# Side-chain changes in a minibinder against an M35 metallo-endopeptidase

The target was an M35 family metallo-endopeptidase from Burkholderiaceae.

Target sequence: MSNVEFKRLVMRLRDTAVLLIRERISDVSRWDSATRIRAKTWFGRADDALREKLAIGLPKLQSSMEQLRAEKIIRWDQQTNQGLTCAIVVDAGTTDAAVCKPDSHKRFIAIYPHFCTLPDVYVSGNCKLKAVIHECTHYVDTFNSVDTIYGFGDALARWGQSAPDLAWCNADSIACFIAHFDNIEDFQKKGIW

Starting binder sequence: MSNDFDFSKEEIQEISERIMKEQQADIKERVKDGMSPEEVRKEIEDLREFAELNEEHNEYMAELLFELVDKLEEEFPDYL

Predicted structure:
Amino acid sequence: MSNVEFKRLVMRLRDTAVLLIRERISDVSRWDSATRIRAKTWFGRADDALREKLAIGLPKLQSSMEQLRAEKIIRWDQQTNQGLTCAIVVDAGTTDAAVCKPDSHKRFIAIYPHFCTLPDVYVSGNCKLKAVIHECTHYVDTFNSVDTIYGFGDALARWGQSAPDLAWCNADSIACFIAHFDNIEDFQKKGIW
Amino acid sequence: MSNDFDFSKEEIQEISERIMKEQQADIKERVKDGMSPEEVRKEIEDLREFAELNEEHNEYMAELLFELVDKLEEEFPDYL
């Protein structure tokens, strides 16, 4: 995949993520039973503290992703001096992407080769869409999330239900709250992807 | 780390060990309530994949998840 094709793909994933985040902002505003069930699924809680964290963080996440431009998307093999505090480190093959928390306001995202092996969108597992969302939740001004555990689907959901004090800070738990879906046909009918 | 989360490494490890025991007990209870063999096999397979996802990133968590898989396979050998 050429660098131009790659950047177009990531920008399309960014646009899809923004639409999903806008839906979740609306969901959190209503806080109806379906939304509370979704919150309990991924975070093991649906209390006012979680609602408030999502209500603050989701608009900031949306804004951060809207600021993510093609020149901010760095491939791991590009030698670049963007004035970042973090170094782009060669990875042995398991890292999908990374951001530099100290320079969150610059909105850079580094993409690693393993990211290219992922499906663009996927029901029950890892995908490029979730990986991009996951990384942007790390920005200190969005969720300042951490990587306590990687996961997706029922296994991550059960972990979050057992560990609500850990889950609401966990990047994959936030990404799944935003972008998990049970049925690809419903996702496609929305015109999101 | 987040300011909203103030657990030491040792506290996270202890919490994680407790959660694994709780997940084993929960699966055992669901089997009593009528989980099919196919559902048990799927649960174990999903836990193994979950452990594998964390193997290089978080060896401690991956070890706990693999131990949970081993315990479930020992407990439900007729379901495999």

All structures and binding effects described here were computed, not measured.

## 1. Positions 7 and 23

Tryptophan in place of the binder's Phe7, with glutamate in place of Gln23, was expected to reduce affinity. Glu23 formed a salt bridge with target Arg158, but Trp7 kept only Leu166 of the target's Asp165–Leu166 pair. Binder Phe50 also lost target Leu156 and Trp159. Lost packing may have outweighed the new charge pair, and the starting design remained the parent.

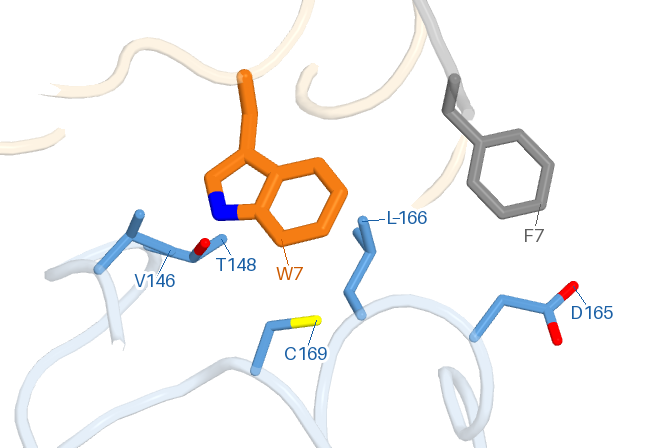
Tryptophan (orange) in place of Phe7 (gray, overlaid on the new pose), near target residues (blue) including Asp165 and Leu166. Only one of the repeated predictions is pictured each time, with dashes for its possible hydrogen bonds; the text follows the consensus of the predictions, so the two can differ.

## 2. Position 30

Asparagine in place of Arg30, in the binder's first helix, was disfavored by the calculation. It removed a positive charge near target Arg158, but Asn30 found no lasting partner, the binder shifted, and its Phe7 lost target Asp165. Relieving an apparent repulsion was not enough.

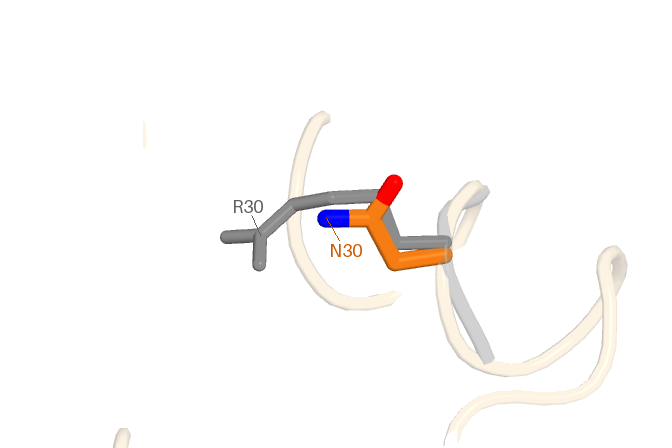
Asparagine in place of Arg30, overlaid, with no target residue close enough to show.

## 3. Position 54

With tryptophan in place of Asn54, in the second helix, the predicted effect was strongly negative. Asn54 had rested against target Tyr150 and hydrogen-bonded to its backbone. The variant could not be placed reliably on the target, perhaps because a bulky indole could not fit where the small amide had.

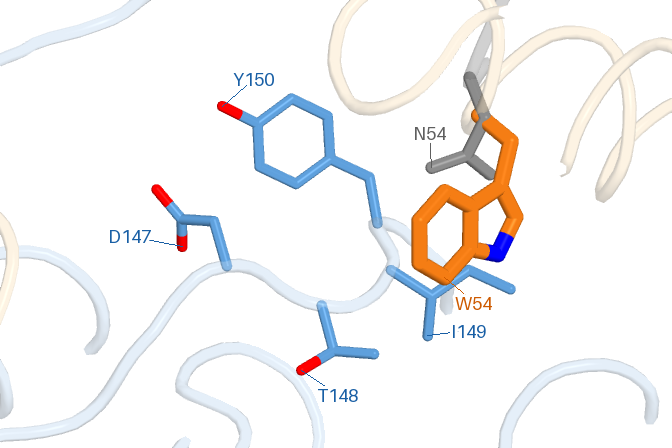
Tryptophan in place of Asn54, laid onto the parent's pose beside target residues Asp147 to Tyr150.

## 4. Positions 19 and 53

Tryptophan in place of Ile19 and aspartate in place of Leu53 were together expected to reduce affinity. The binder moved, and Trp19 met target Trp159 and Ser162 instead of Ser162 and Ala163. Asp53 gave up leucine's contact with target Phe152 and only grazed Tyr150 and Gly151. A carboxylate plausibly suited this aromatic patch poorly, though either mutation could have been responsible.

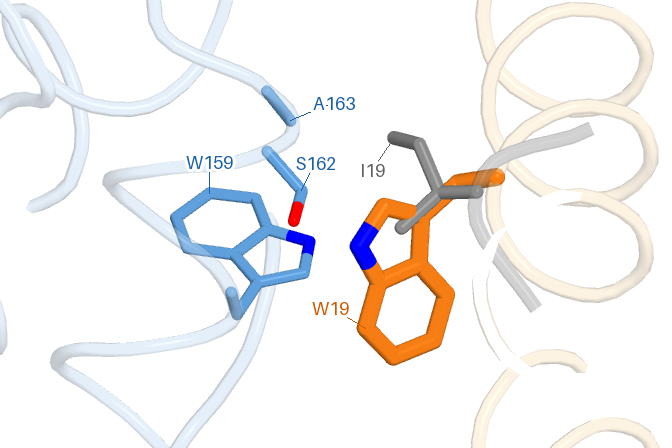
Tryptophan in place of Ile19, with target Trp159, Ser162 and Ala163.

## 5. Positions 56 and 76

Lysine in place of Glu56, with leucine in place of Phe76, left predicted affinity about the same. Position 56, in a binder loop, lost its hydrogen bond to target Thr94, suggesting that the bond mattered little. Neither side chain at 76 engaged the target. The parent was retained.

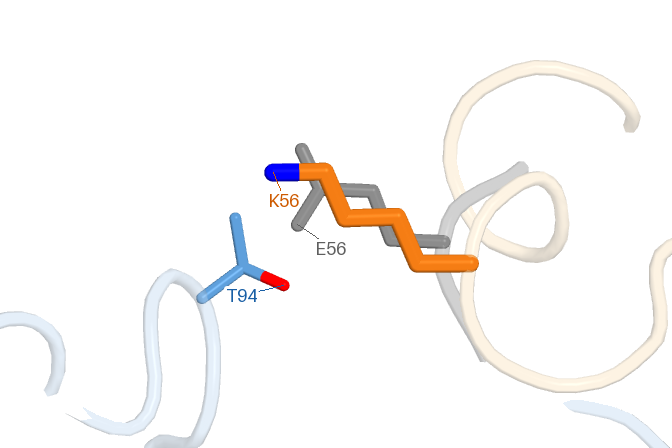
Lysine in place of Glu56, with target Thr94.

## 6. Position 19

Threonine in place of Ile19 was expected to enhance affinity greatly. Also branched at the β-carbon, threonine preserved the first helix's contacts with target Ser162 and Ala163, while adding a hydrogen bond to the Ser162 backbone. Binder Ile15 gained target Leu166, and binder Leu53 gained target Tyr150. The smaller side chain may have let the helices seat more closely. This variant became the parent.

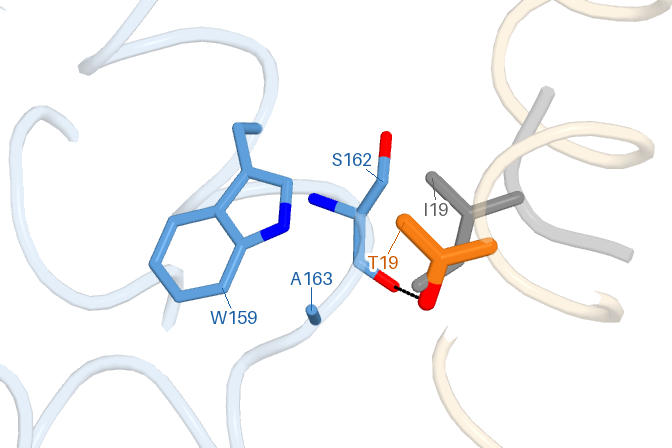
Threonine in place of Ile19, with target Trp159, Ser162 and Ala163.

## 7. Positions 53 and 61

The calculation strongly disfavored histidine in place of Leu53 combined with valine in place of Met61. His53 only brushed target Tyr150 and Phe152, against which leucine had nestled, whereas Val61 still reached target Ile149. Binder Thr19 lost its hydrogen bond. Poorer hydrophobic contact at 53 was a plausible cause, but the mutations were not tested separately.

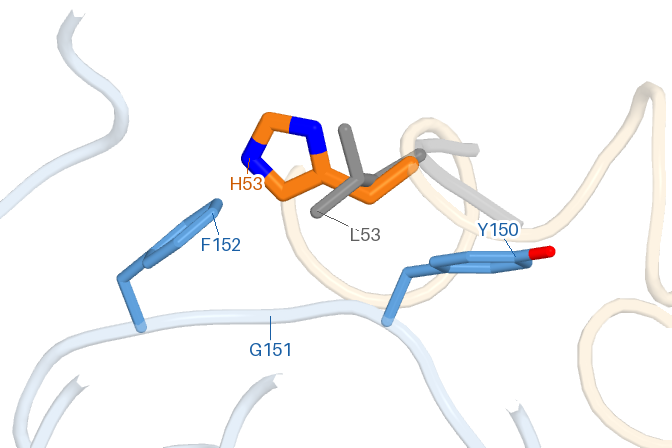
Histidine in place of Leu53, with target Tyr150, Gly151 and Phe152.

## 8. Position 26

Proline in place of Asp26 was expected to reduce affinity sharply. It made fuller contact with target Arg158 than aspartate had, but the binder shifted: its Phe5 and Phe7 lost target Cys169 and Asp165, respectively, and its Thr19 lost the hydrogen bond. Lacking a backbone NH, proline probably distorted the first helix.

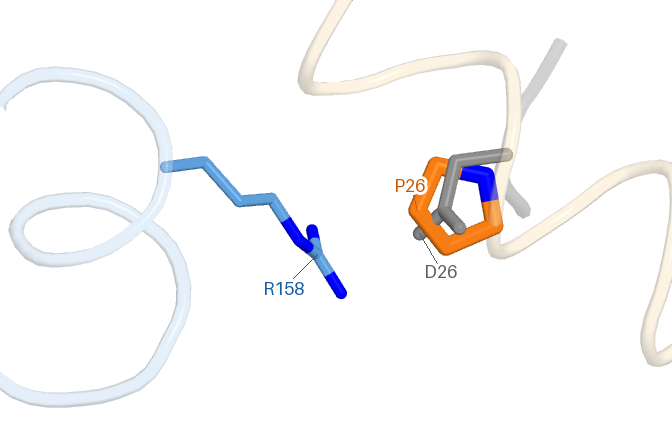
Proline in place of Asp26, overlaid, with target Arg158.

## 9. Position 58

Histidine in place of Asn58, in the binder loop, was neutral in the calculation. Its hydrogen bond went to the backbone of target Asp147 instead of Thr148, and its ring touched Asp147, Ile149 and Tyr150. Binder Thr19 lost its hydrogen bond, so gains and losses may have cancelled. The parent kept Asn58.

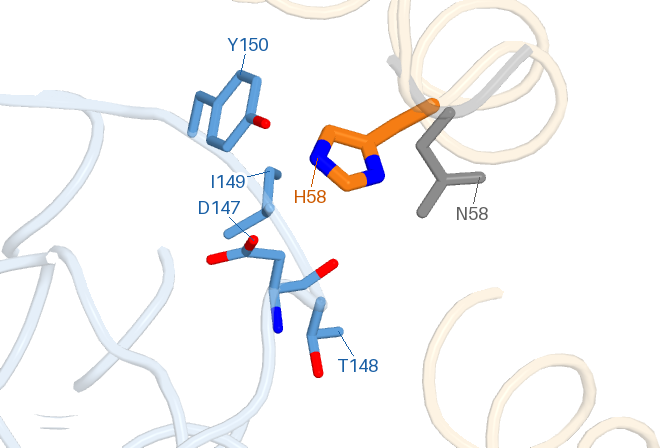
Histidine in place of Asn58, with target residues Asp147 to Tyr150.

## 10. Position 53

For phenylalanine in place of Leu53, the predicted effect was positive. The ring retained target Tyr150 and Phe152 and extended to Asn126 and Gly151, suggesting that a broad nonpolar face suited this patch. Binder His57 gained a hydrogen bond to target Thr95, and binder Asn58 reached target Tyr150. The Thr19 hydrogen bond disappeared and so seemed dispensable. This variant became the parent.

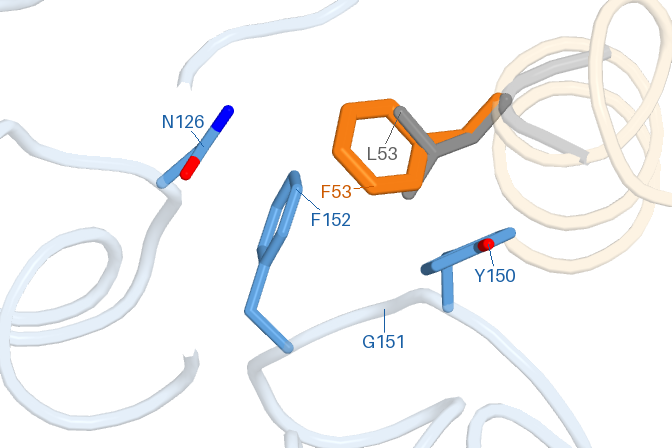
Phenylalanine in place of Leu53, with target Asn126, Tyr150, Gly151 and Phe152.

## 11. Positions 56 and 57

Alanine in place of Glu56 and asparagine in place of His57 made little difference to predicted affinity. Ala56 touched target Thr94 without glutamate's hydrogen bonds. Asn57 lost the bond to target Thr95 but kept that to Thr94, along with the Tyr150 contact. This stretch of the loop appeared tolerant, and the parent stood.

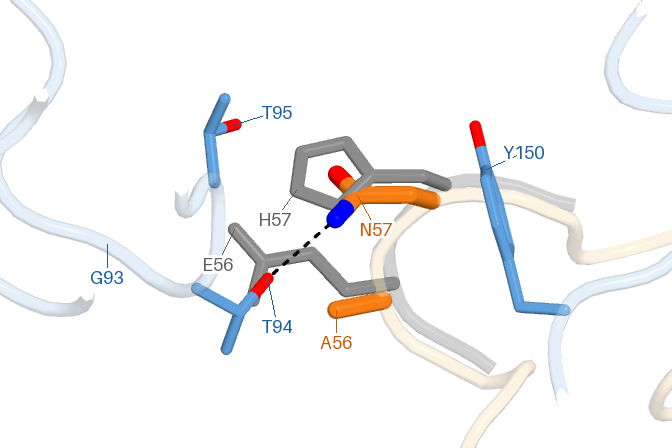
Alanine and asparagine in place of Glu56 and His57, with target Gly93, Thr94, Thr95 and Tyr150.

## 12. Position 58

With lysine in place of Asn58, no appreciable change in affinity was expected. Lysine bonded to the backbone of target Asp147 instead of Thr148 and lay along both residues and Tyr150, while binder His57 lost Tyr150. The exchange appeared even, and the mutation was not carried forward.

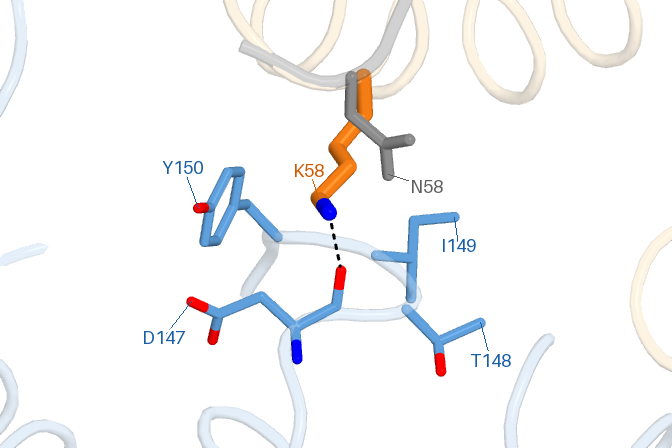
Lysine in place of Asn58, with target residues Asp147 to Tyr150.

## 13. Position 58

Histidine in place of Asn58, now in the parent containing Phe53, was disfavored by the calculation. It kept the bond to the target's Thr148 backbone but lost Tyr150. Binder Glu56 and His57 also lost hydrogen bonds to the target's Thr94 backbone and Thr95, respectively. The previously tolerated ring seemed to unsettle the loop in this setting.

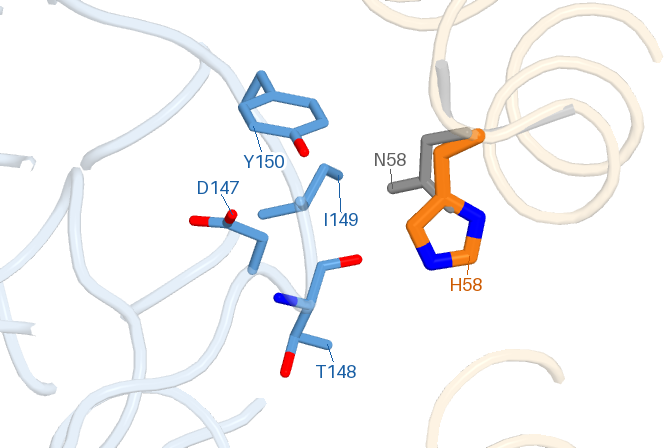
Histidine in place of Asn58, with target residues Asp147 to Tyr150.

## 14. Position 61

Asparagine in place of Met61, in the third helix, had a negative predicted effect. It still touched target Ile149 and even added a hydrogen bond to the Thr148 backbone. The contacts alone did not explain the result, though a polar amide may have been a poorer neighbor for isoleucine than methionine was.

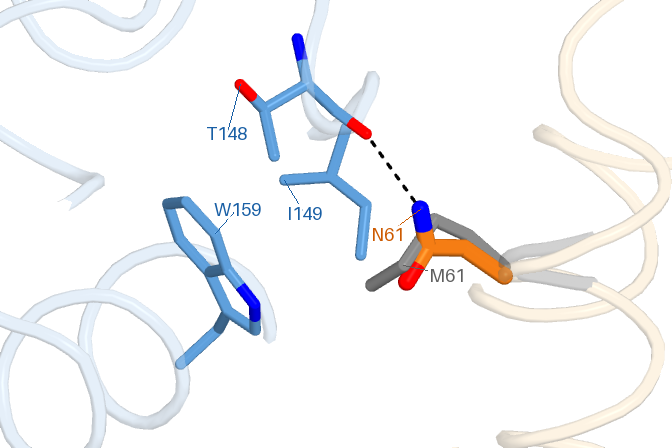
Asparagine in place of Met61, with target Thr148, Ile149 and Trp159.

## 15. Positions 50 and 57

Leucine in place of Phe50, with arginine in place of His57, was favored by the calculation. In the second helix, Leu50 kept target Ile149 and Ala155 but relinquished Gly151, Leu156 and Trp159. Arg57 lay against target Thr94 and Tyr150 and bonded to the Thr94 backbone, while binder Glu56 lost its bonds there. Binder Gln23 and Met61 gained target Ser162 and Thr148, respectively. The fit may have improved overall, but neither mutation could be credited alone. Both passed into the new parent.

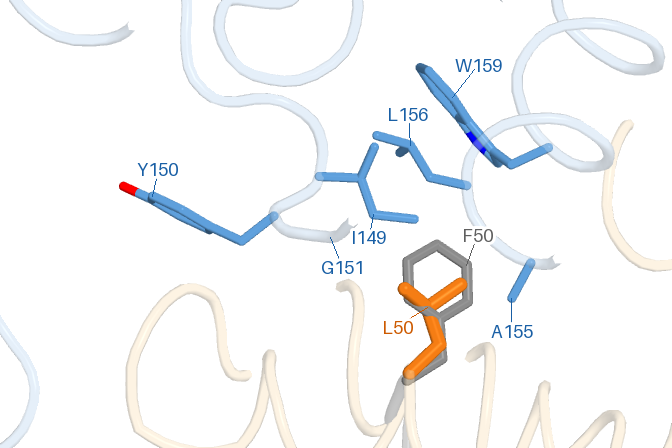
Leucine in place of Phe50, with target residues including Ile149, Ala155, Leu156 and Trp159.

## 16. Position 18

The calculation was indifferent to lysine in place of Arg18. This first-helix position kept its positive charge, and neither residue held a contact with the target. The parent was unchanged.

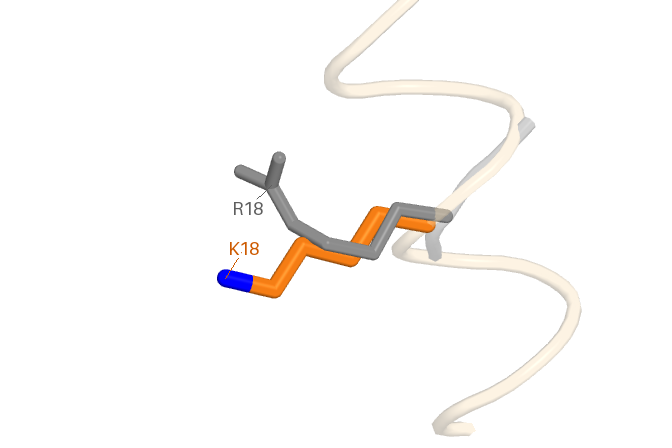
Lysine in place of Arg18, with no target residue close enough to show.

## 17. Position 58

Lysine in place of Asn58, this time alongside Leu50 and Arg57, was expected to reduce affinity. It made no lasting target contact, forfeiting Tyr150 and the Thr148 backbone bond. Binder Arg57 and Met61 also lost packing against target Thr94 and Thr148, respectively. Across these variants, replacements at 58 seemed tolerated only when they retained both a backbone bond and Tyr150.

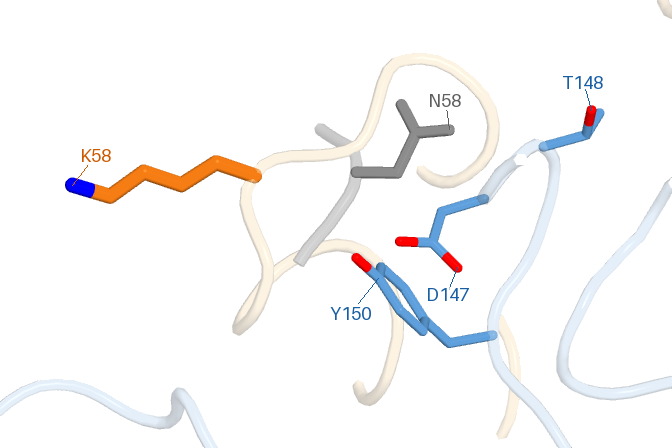
Lysine in place of Asn58, with target Asp147, Thr148 and Tyr150.

## What the predictions favored

The best design was variant 15, which carried Thr19, Leu50, Phe53 and Arg57. Its modelled interface was confident, and its predicted affinity was far above that of the starting design.

Final binder sequence: MSNDFDFSKEEIQEISERTMKEQQADIKERVKDGMSPEEVRKEIEDLRELAEFNEERNEYMAELLFELVDKLEEEFPDYL

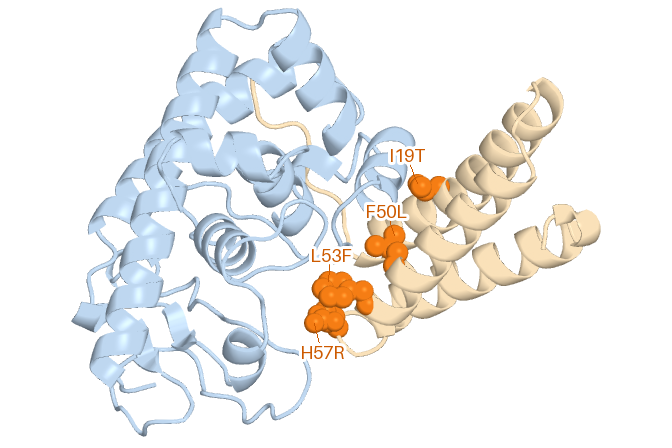
The final complex, with the target pale blue, the binder pale orange and the mutated side chains as orange spheres.

The predictions favored nonpolar cover for the target's Ile149–Phe152 loop: an aromatic ring at binder position 53, methionine over asparagine at 61, and leucine at 50, tested only with Arg57. The same loop's backbone, at Tyr150 and Thr148, was best served by small amides at binder positions 54 and 58. Target Ser162 and Ala163 favored a compact threonine at 19. Binder Phe7, Ile12 and Ile15 covered target Leu166, and binder Glu43 paired with target Arg158, although none was tested alone. Binder positions 18, 56 and 76 appeared permissive.

The calculations argued against tryptophan at 54, proline at 26, asparagine at 30 and, in paired mutations, polar side chains at 53. An added hydrogen bond or salt bridge did not by itself ensure a predicted gain, and a mutation tolerated in one parent could be disfavored in the next.